Single-residue edits to a nanobody designed against ClpS

The target is the ATP-dependent Clp protease adapter protein ClpS from Moraxellaceae.

Target sequence: MTNTKMHFLPTFKILPMLPCCHLDNDNEQDTDLLLAPELKTEEPQYFAVVLYNDDYTPMGFVVEVLMDCFQMPMVKALEVMLAVHREGRGVAGVYSRDIAETKSWAVNTAARKAGYPLLALVEPC

Starting nanobody, numbered sequentially rather than by an antibody scheme: QVQLQESGGGLVQPGGSLRLSCAASGSISSFLFIGWYRQPPGKQREWVATIMEGGYLYYADSVKGRFAISRDNAKNTVYLQMNDLKPEDTAVYYCNAISDDGESWGQGTQVTVSS

Predicted structure:
Amino acid sequence: MTNTKMHFLPTFKILPMLPCCHLDNDNEQDTDLLLAPELKTEEPQYFAVVLYNDDYTPMGFVVEVLMDCFQMPMVKALEVMLAVHREGRGVAGVYSRDIAETKSWAVNTAARKAGYPLLALVEPC
Amino acid sequence: QVQLQESGGGLVQPGGSLRLSCAASGSISSFLFIGWYRQPPGKQREWVATIMEGGYLYYADSVKGRFAISRDNAKNTVYLQMNDLKPEDTAVYYCNAISDDGESWGQGTQVTVSS
């Protein structure tokens, strides 16, 4: 079944300022892929930061976290937030271990400060 | 499927104002978020503004400070107040709503800003 629905297209970025931007001192956007070349062969080089759905965190807070902590454009942040809502989880980005842990910590810290149970976990790719 | 209908477009001089309306055939409180998009002549559709529950409002940089999105749940209507209009705001404006059941688009309303 083909559903011809219009996906959000990126048009112009939004730059809201949120507390979690000030918690994240690492300004890497989806950098991804420039990689620590000296890793041992048995360790994963890349880790996903994954957000998990809950019944108490507002969707707007999730969008703000995605834009501020992950430098996501608005349309992408909406797509990830929808994945969290509909599928129970959504990938916010893929990074080296240290960067993924820093971003996961920043999200969880911002959520607890705002009084929400939003959970971000670091998972091997 | 909820139907969306935009209205309030027209011809306006630079510096003028218009208020667009997006009327829904059902309750807008069931939507996850509602937004406005526009398609300028000969260009791709672009995002303008989004409103979510909890007082979350978002705007494209090009309209921030000039446009204001709002809603009236009792009338099942979302508004876009457009102030200080410029020729580059000329476009067909579309309302879009996302729910758990899918996505709805209106048919669009033309806004033309011309001296």
């Amino acid at each position: 079944m083909t559903n011809t629905k219009m996906h959000f297209l990126p048009t112009f970025k939004i730059l809201p300022m949120l507390p979690c931007c000030h918690l994240d001192n690492d300004n890497e956007q989806d950098t991804d892929l420039l990689l620590a070349p000296e890793l041992k062969t048995e360790e994963p080089q890349y880790f996903a930061v994954v957000l998990y759905n809950d019944d108490y965190t507002p969707m707007g807070f999730v969008v703000e976290v995605l834009m501020d902590c992950f430098q996501m454009p608005m349309v992408k942040a909406l797509e990830v937030m929808l994945a969290v809502h509909r599928e129970g989880r959504g990938v916010a980005g893929v990074y080296s271990r240290d960067i993924a842990e820093t971003k996961s910590w920043a999200v969880n810290t911002a959520a607890r400060k705002a009084g929400y149970p939003l959970l971000a976990l670091v998972e091997p790719c | 499927q909820v139907q969306l209908q935009e209205s309030g477009g027209g011809l306006v001089q630079p510096g003028g104002s218009l208020r667009l309306s997006c009327a829904a055939s059902g309750s807008i409180s069931s939507f996850l978020f509602i937004g406005w998009y526009r398609q300028p002549p000969g260009k791709q559709r672009e995002w303008v503004a989004t409103i979510m529950e909890g007082g979350y409002l978002y705007y494209a940089d090009s309209v921030k400070g000039r446009f204001a999105i709002s809603r009236d749940n009792a009338k099942n209507t979302v508004y876009l107040q457009m102030n200080d209009l410029k020729p580059e705001d000329t476009a067909v404006y579309y309302c879009n709503a996302i729910s758990d059941d899918g996505e709805s688009w209106g048919q669009g309303t033309q806004v033309t800003v011309s001296s």

All structures, and all judgments of whether an edit strengthens, weakens or maintains binding, are computed rather than measured.

The first candidate carries N96V in CDR3 and is expected to be a weaker binder than the starting design. N96 has no persistent contact with the target, whereas V96 rests against target F8. The added nonpolar contact does not explain the decline, which may instead reflect a role for asparagine within the nanobody. The starting design remains the template, meaning the best design so far, on which each edit is made and against which it is judged.

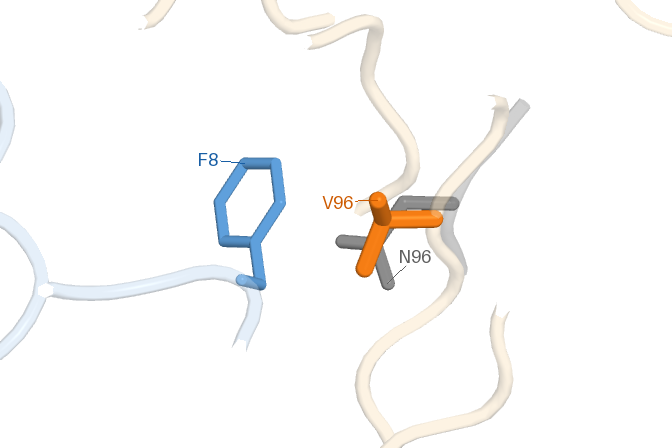
N96V beside target F8, with the old side chain in gray, the new one in orange and target residues in blue. In every panel, a dashed line is a polar contact in that particular model; the text follows the consensus of the predictions, so the two can differ.

The edit M52F in CDR2 is predicted to stabilize the complex. M52 lies against target M59, G60 and V63, and F52 keeps these contacts while also reaching target L78 and M81. The broad, rigid ring probably fills this hydrophobic, helical surface more completely than methionine does. Elsewhere, binder Y56 gains a hydrogen bond to target Y116, while binder T50, Y56 and Y58 lose contact with target M74, E64 and V63, respectively. This candidate becomes the template.

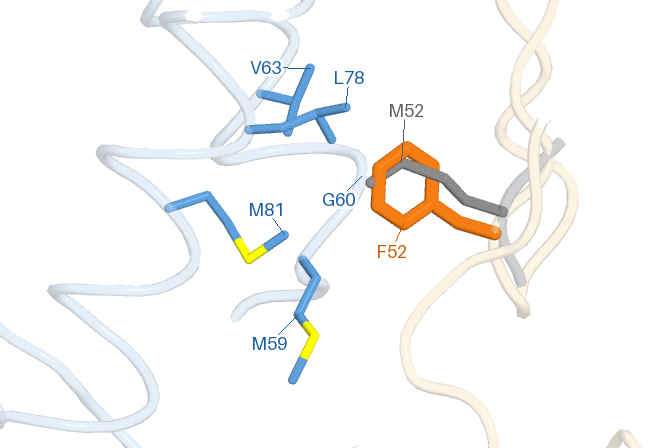
M52F with target M59, G60, V63, L78 and M81.

With E103L in CDR3, the nanobody is far less likely to bind, by the model. E103 makes no lasting contact with the target, and the leucine variant cannot be placed on ClpS with confidence. The contacts offer no explanation for so large an effect, and the edit is dropped.

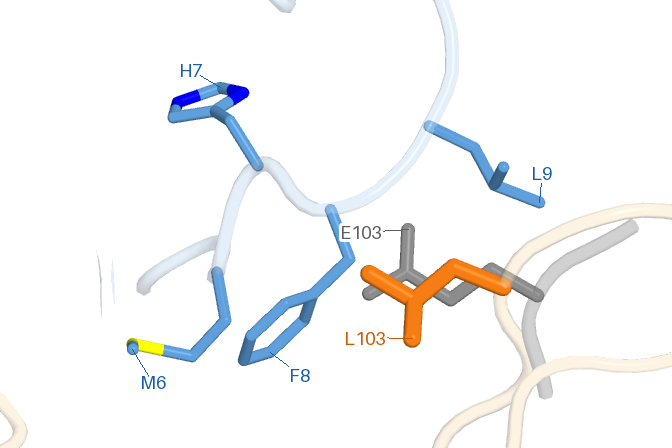
E103L superimposed on the template's pose, near target M6, H7, F8 and L9.

A candidate with I98L, also in CDR3, is expected to be a much weaker binder. I98 sits against target L82, but with L98 no reliable binding orientation emerges. Because the two side chains match in size and are similarly hydrophobic, the difference may lie in how their branching fits this part of the loop. The template keeps I98.

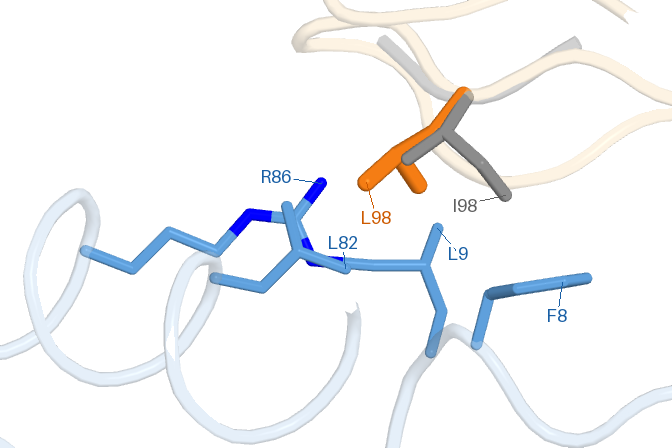
I98L superimposed on the template's pose, near target F8, L9, L82 and R86.

The CDR2 edit Y56D leaves predicted binding about the same. Y56 covers target P58, G60 and F61 and hydrogen bonds to target Y116, whereas D56 only grazes G60. The nanobody shifts, bringing its E53 against target M59, and its Y58 gains a hydrogen bond to target E64 while leaving target M67. These new contacts may offset the loss of the ring. The template is unchanged.

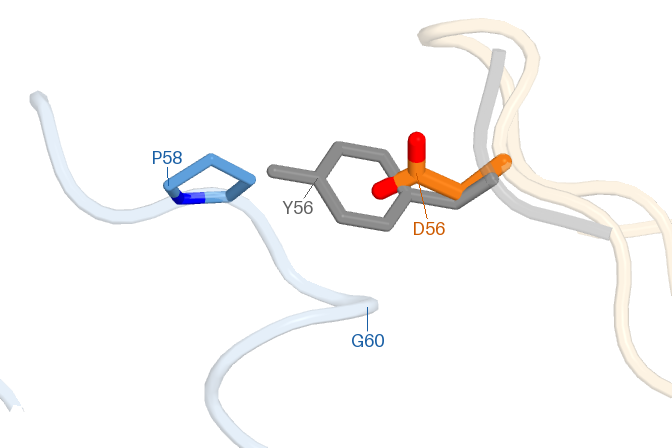
Y56D with target P58 and G60, the earlier binder superimposed on the new pose.

Introducing G102L into CDR3 is predicted to have little effect on the stability of the complex. G102 has no regular partner on the target, and L102 makes only glancing contact with target R86. A hydrophobic side chain generally helps when it becomes buried, and this one appears to find little to cover. The edit is not carried forward.

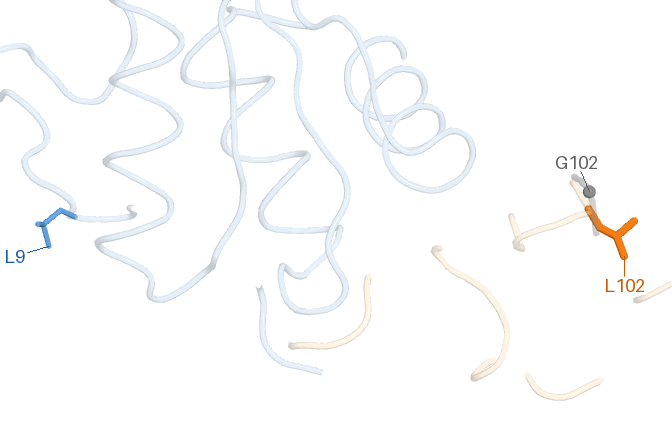
G102L with target L9.

The candidate bearing E103M in CDR3 is much less likely to bind, by the model. As with leucine, replacing a glutamate that has no stable target contact leaves the nanobody's placement uncertain. Methionine is unbranched and flexible, so the shape of leucine alone is unlikely to explain the earlier result. E103 stays.

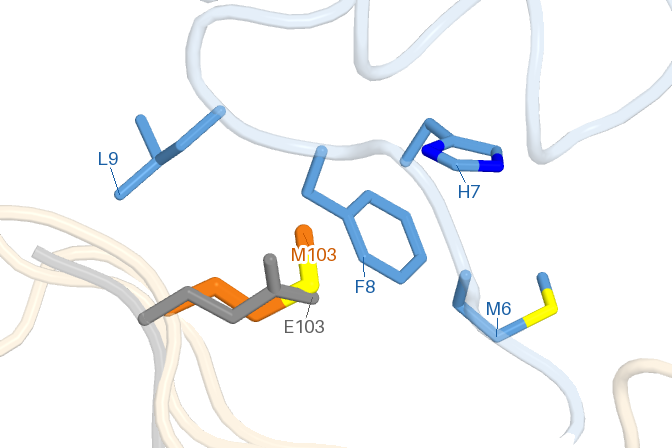
E103M overlaid on the template's pose, with target M6, H7, F8 and L9.

In CDR1, L32V is predicted to destabilize the complex severely. L32 contacts target M59 and H85, and the valine variant has no well-defined position on the target. Valine is still hydrophobic but is shorter and branches closer to the backbone, which suggests that leucine's reach is needed to span these residues. The template retains L32.

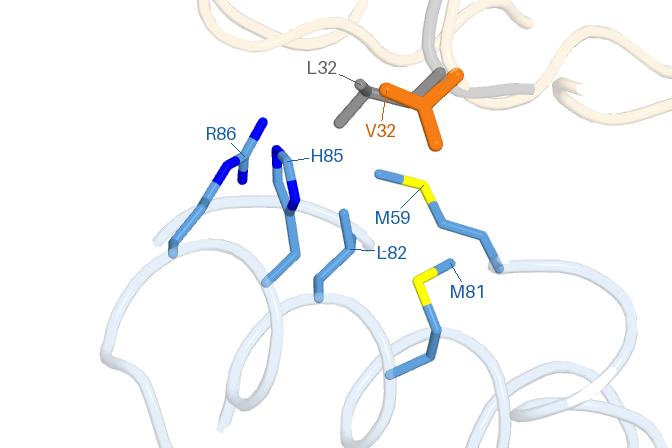
L32V overlaid on the template's pose, with target M59, M81, L82, H85 and R86.

The F52T candidate, edited in CDR2, is expected to be a far weaker binder. F52 lies across target M59, G60, V63, L78 and M81, while T52 yields no dependable model of the complex. A small, polar side chain presumably cannot cover this patch. The predicted preference for phenylalanine over both methionine and threonine is consistent with a need for broad nonpolar coverage, and F52 is kept.

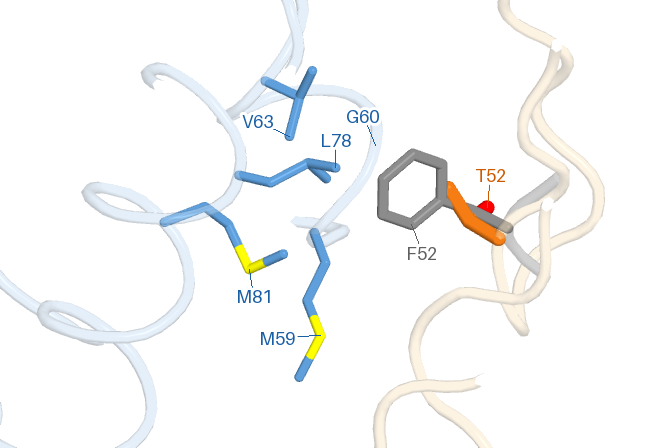
F52T overlaid on the template's pose, with target M59, G60, V63, L78 and M81.

Placing E103W in CDR3 is predicted to destabilize the complex greatly. The glutamate has no consistent target contact to lose, yet the tryptophan variant cannot be positioned reliably. Leucine, methionine and tryptophan all replace a negative charge with a hydrophobic group, so E103 may support the loop's conformation or the charge balance, although the contacts cannot establish this. The edit is discarded.

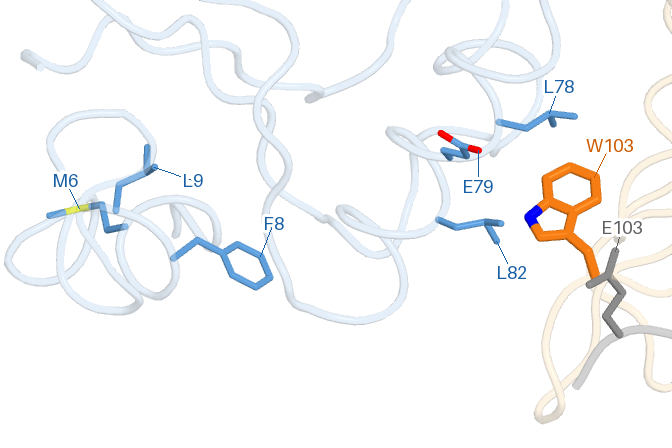
E103W with target M6, F8, L9, L78, E79 and L82.

With F33Y in CDR1, the candidate is about as likely to bind as the template, by the model. F33 contacts target L78, M81 and L82, whereas Y33, in a shifted pose, contacts target M74 and L78. Binder L32 picks up target L82 and binder T50 regains target M74, while binder F52 loses target L78. The added hydroxyl seems to redistribute the packing without net benefit, and the template keeps F33.

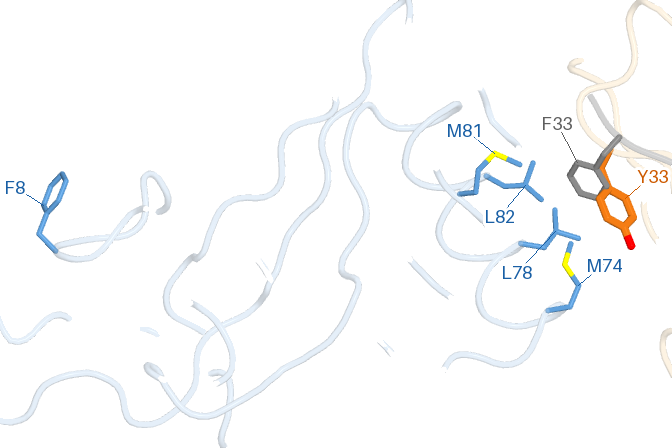
F33Y with target F8, M74, L78, M81 and L82.

The CDR3 edit I98N gives a candidate that is expected to be a stronger binder. Where I98 rests on target L82, N98 only brushes target L82 and R86, and the pose shifts. This lighter contact does not itself explain the gain. A polar amide may suit the neighborhood of the charged R86 better than either isoleucine or leucine, or it may let the nanobody settle more favorably. The template now carries M52F and I98N.

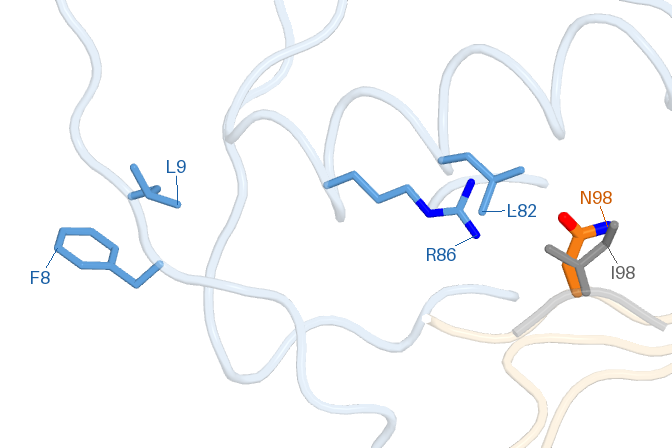
I98N with target F8, L9, L82 and R86.

On this template, Y56N in CDR2 makes binding less likely, by the model. Y56 lies over target P58, G60 and F61, and N56 maintains no contact with the target. Aspartate was tolerated here on the previous template, but it came with new contacts elsewhere, and none appear with asparagine. Losing the ring therefore seems costly when nothing compensates. Y56 is retained.

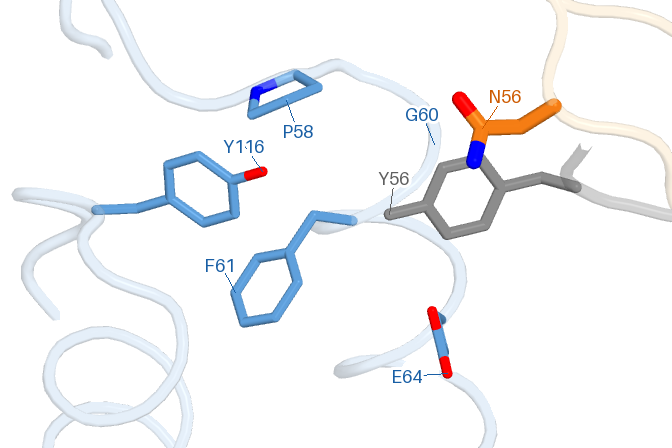
Y56N with target P58, G60, F61, E64 and Y116.

The edit F33M in CDR1 is predicted to destabilize the complex by a wide margin. M33 keeps the contacts of F33 with target L78 and L82 but loses target M81. Binder N98 closes onto target L82, while binder Y56 and Y58 lose target F61 and M67, respectively. Since tyrosine also gave up M81 and was tolerated, the likelier cause is the missing aromatic ring, which may help seat the wider interface. F33 stays in the template.

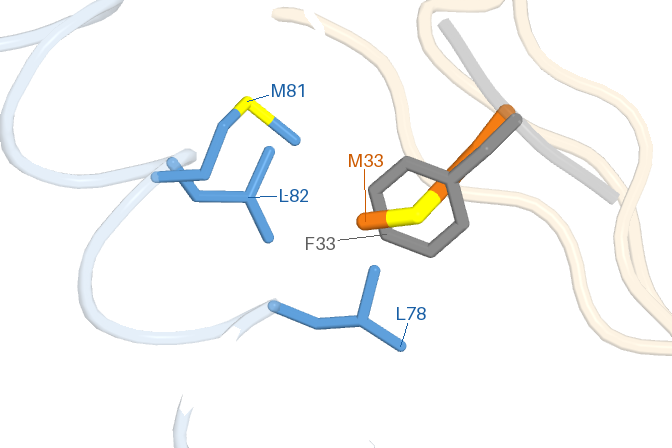
F33M with target L78, M81 and L82.

A candidate carrying Y58L in CDR2 is more likely to bind, by the model. Y58 hydrogen bonds to the backbone of target G60 and contacts target E64, M67 and M74. L58 gives up that bond and M67, keeps E64 and M74, and adds target V63. Binder W47, in the framework, now reaches target M67, and binder Y56 forms a hydrogen bond to target E64. The smaller leucine may fit the nonpolar surface better while leaving room for its neighbors to engage. Y58L joins the template.

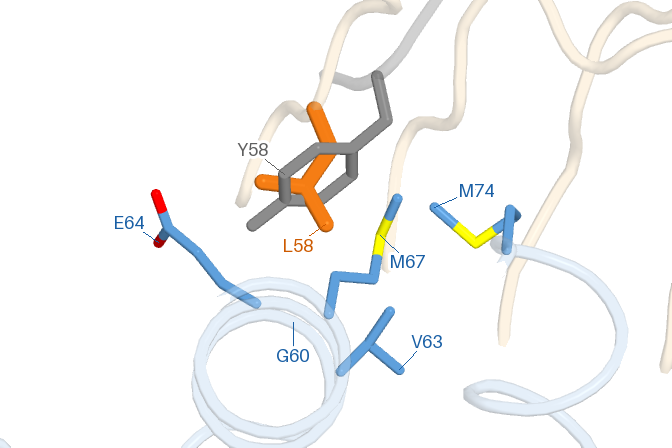
Y58L with target G60, V63, E64, M67 and M74.

With E53Y in CDR2, the nanobody is expected to bind about as well as the template. Glutamate and tyrosine both merely skim target M59, so the position appears too peripheral for either the charge or the ring to matter much. The edit is not adopted.

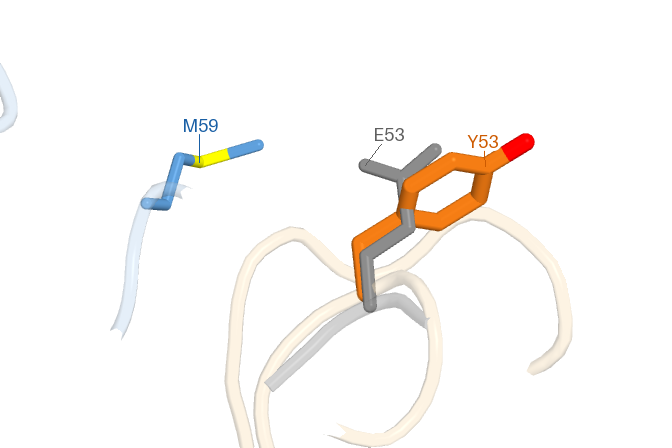
E53Y with target M59.

The best design overall combines M52F, I98N and Y58L. It is expected to be a far stronger binder than the starting nanobody, and its interface is predicted with confidence.

Final sequence: QVQLQESGGGLVQPGGSLRLSCAASGSISSFLFIGWYRQPPGKQREWVATIFEGGYLLYADSVKGRFAISRDNAKNTVYLQMNDLKPEDTAVYYCNANSDDGESWGQGTQVTVSS

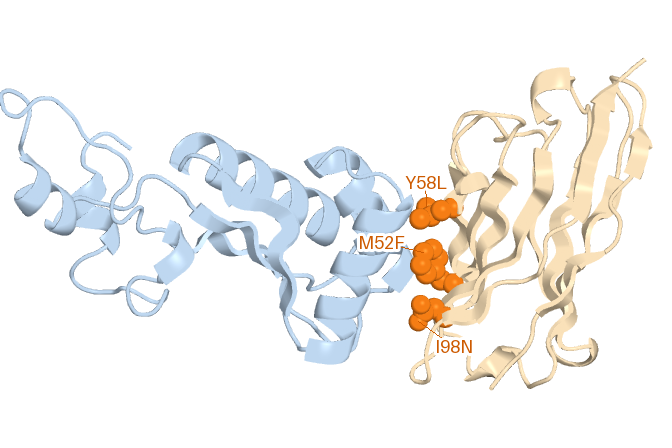
The whole final complex, with the target in pale blue, the binder in pale orange and the side chains that differ from the start as orange spheres.

The predictions favor a binder that covers the methionine- and leucine-rich helical face of ClpS with well-fitted nonpolar side chains. At the center, they favor aromatic rings at binder positions 52 and 33. In the final model, F52 meets target M59, G60, V63 and L78, and F33 meets target L78, M81 and L82. Leucine suits position 32, against target M59 and H85, and position 58, against target V63, E64 and M74, while binder W47 covers target M67 and M74.

Toward the edges, the predictions favor residues that can form hydrogen bonds. Binder Y56 bonds to target E64 while lying over target P58, G60 and F61. In the final model, binder N98 and the backbone of binder S99 both bond to target R86.

The predictions disfavor threonine at binder position 52, methionine at 33, valine at 32 or 96, leucine at 98, and uncompensated loss of the ring at 56. They also strongly disfavor hydrophobic replacements for binder E103, so a residue without steady target contacts is not necessarily free to change. Added bulk at the peripheral binder positions 53 and 102 brings no predicted gain.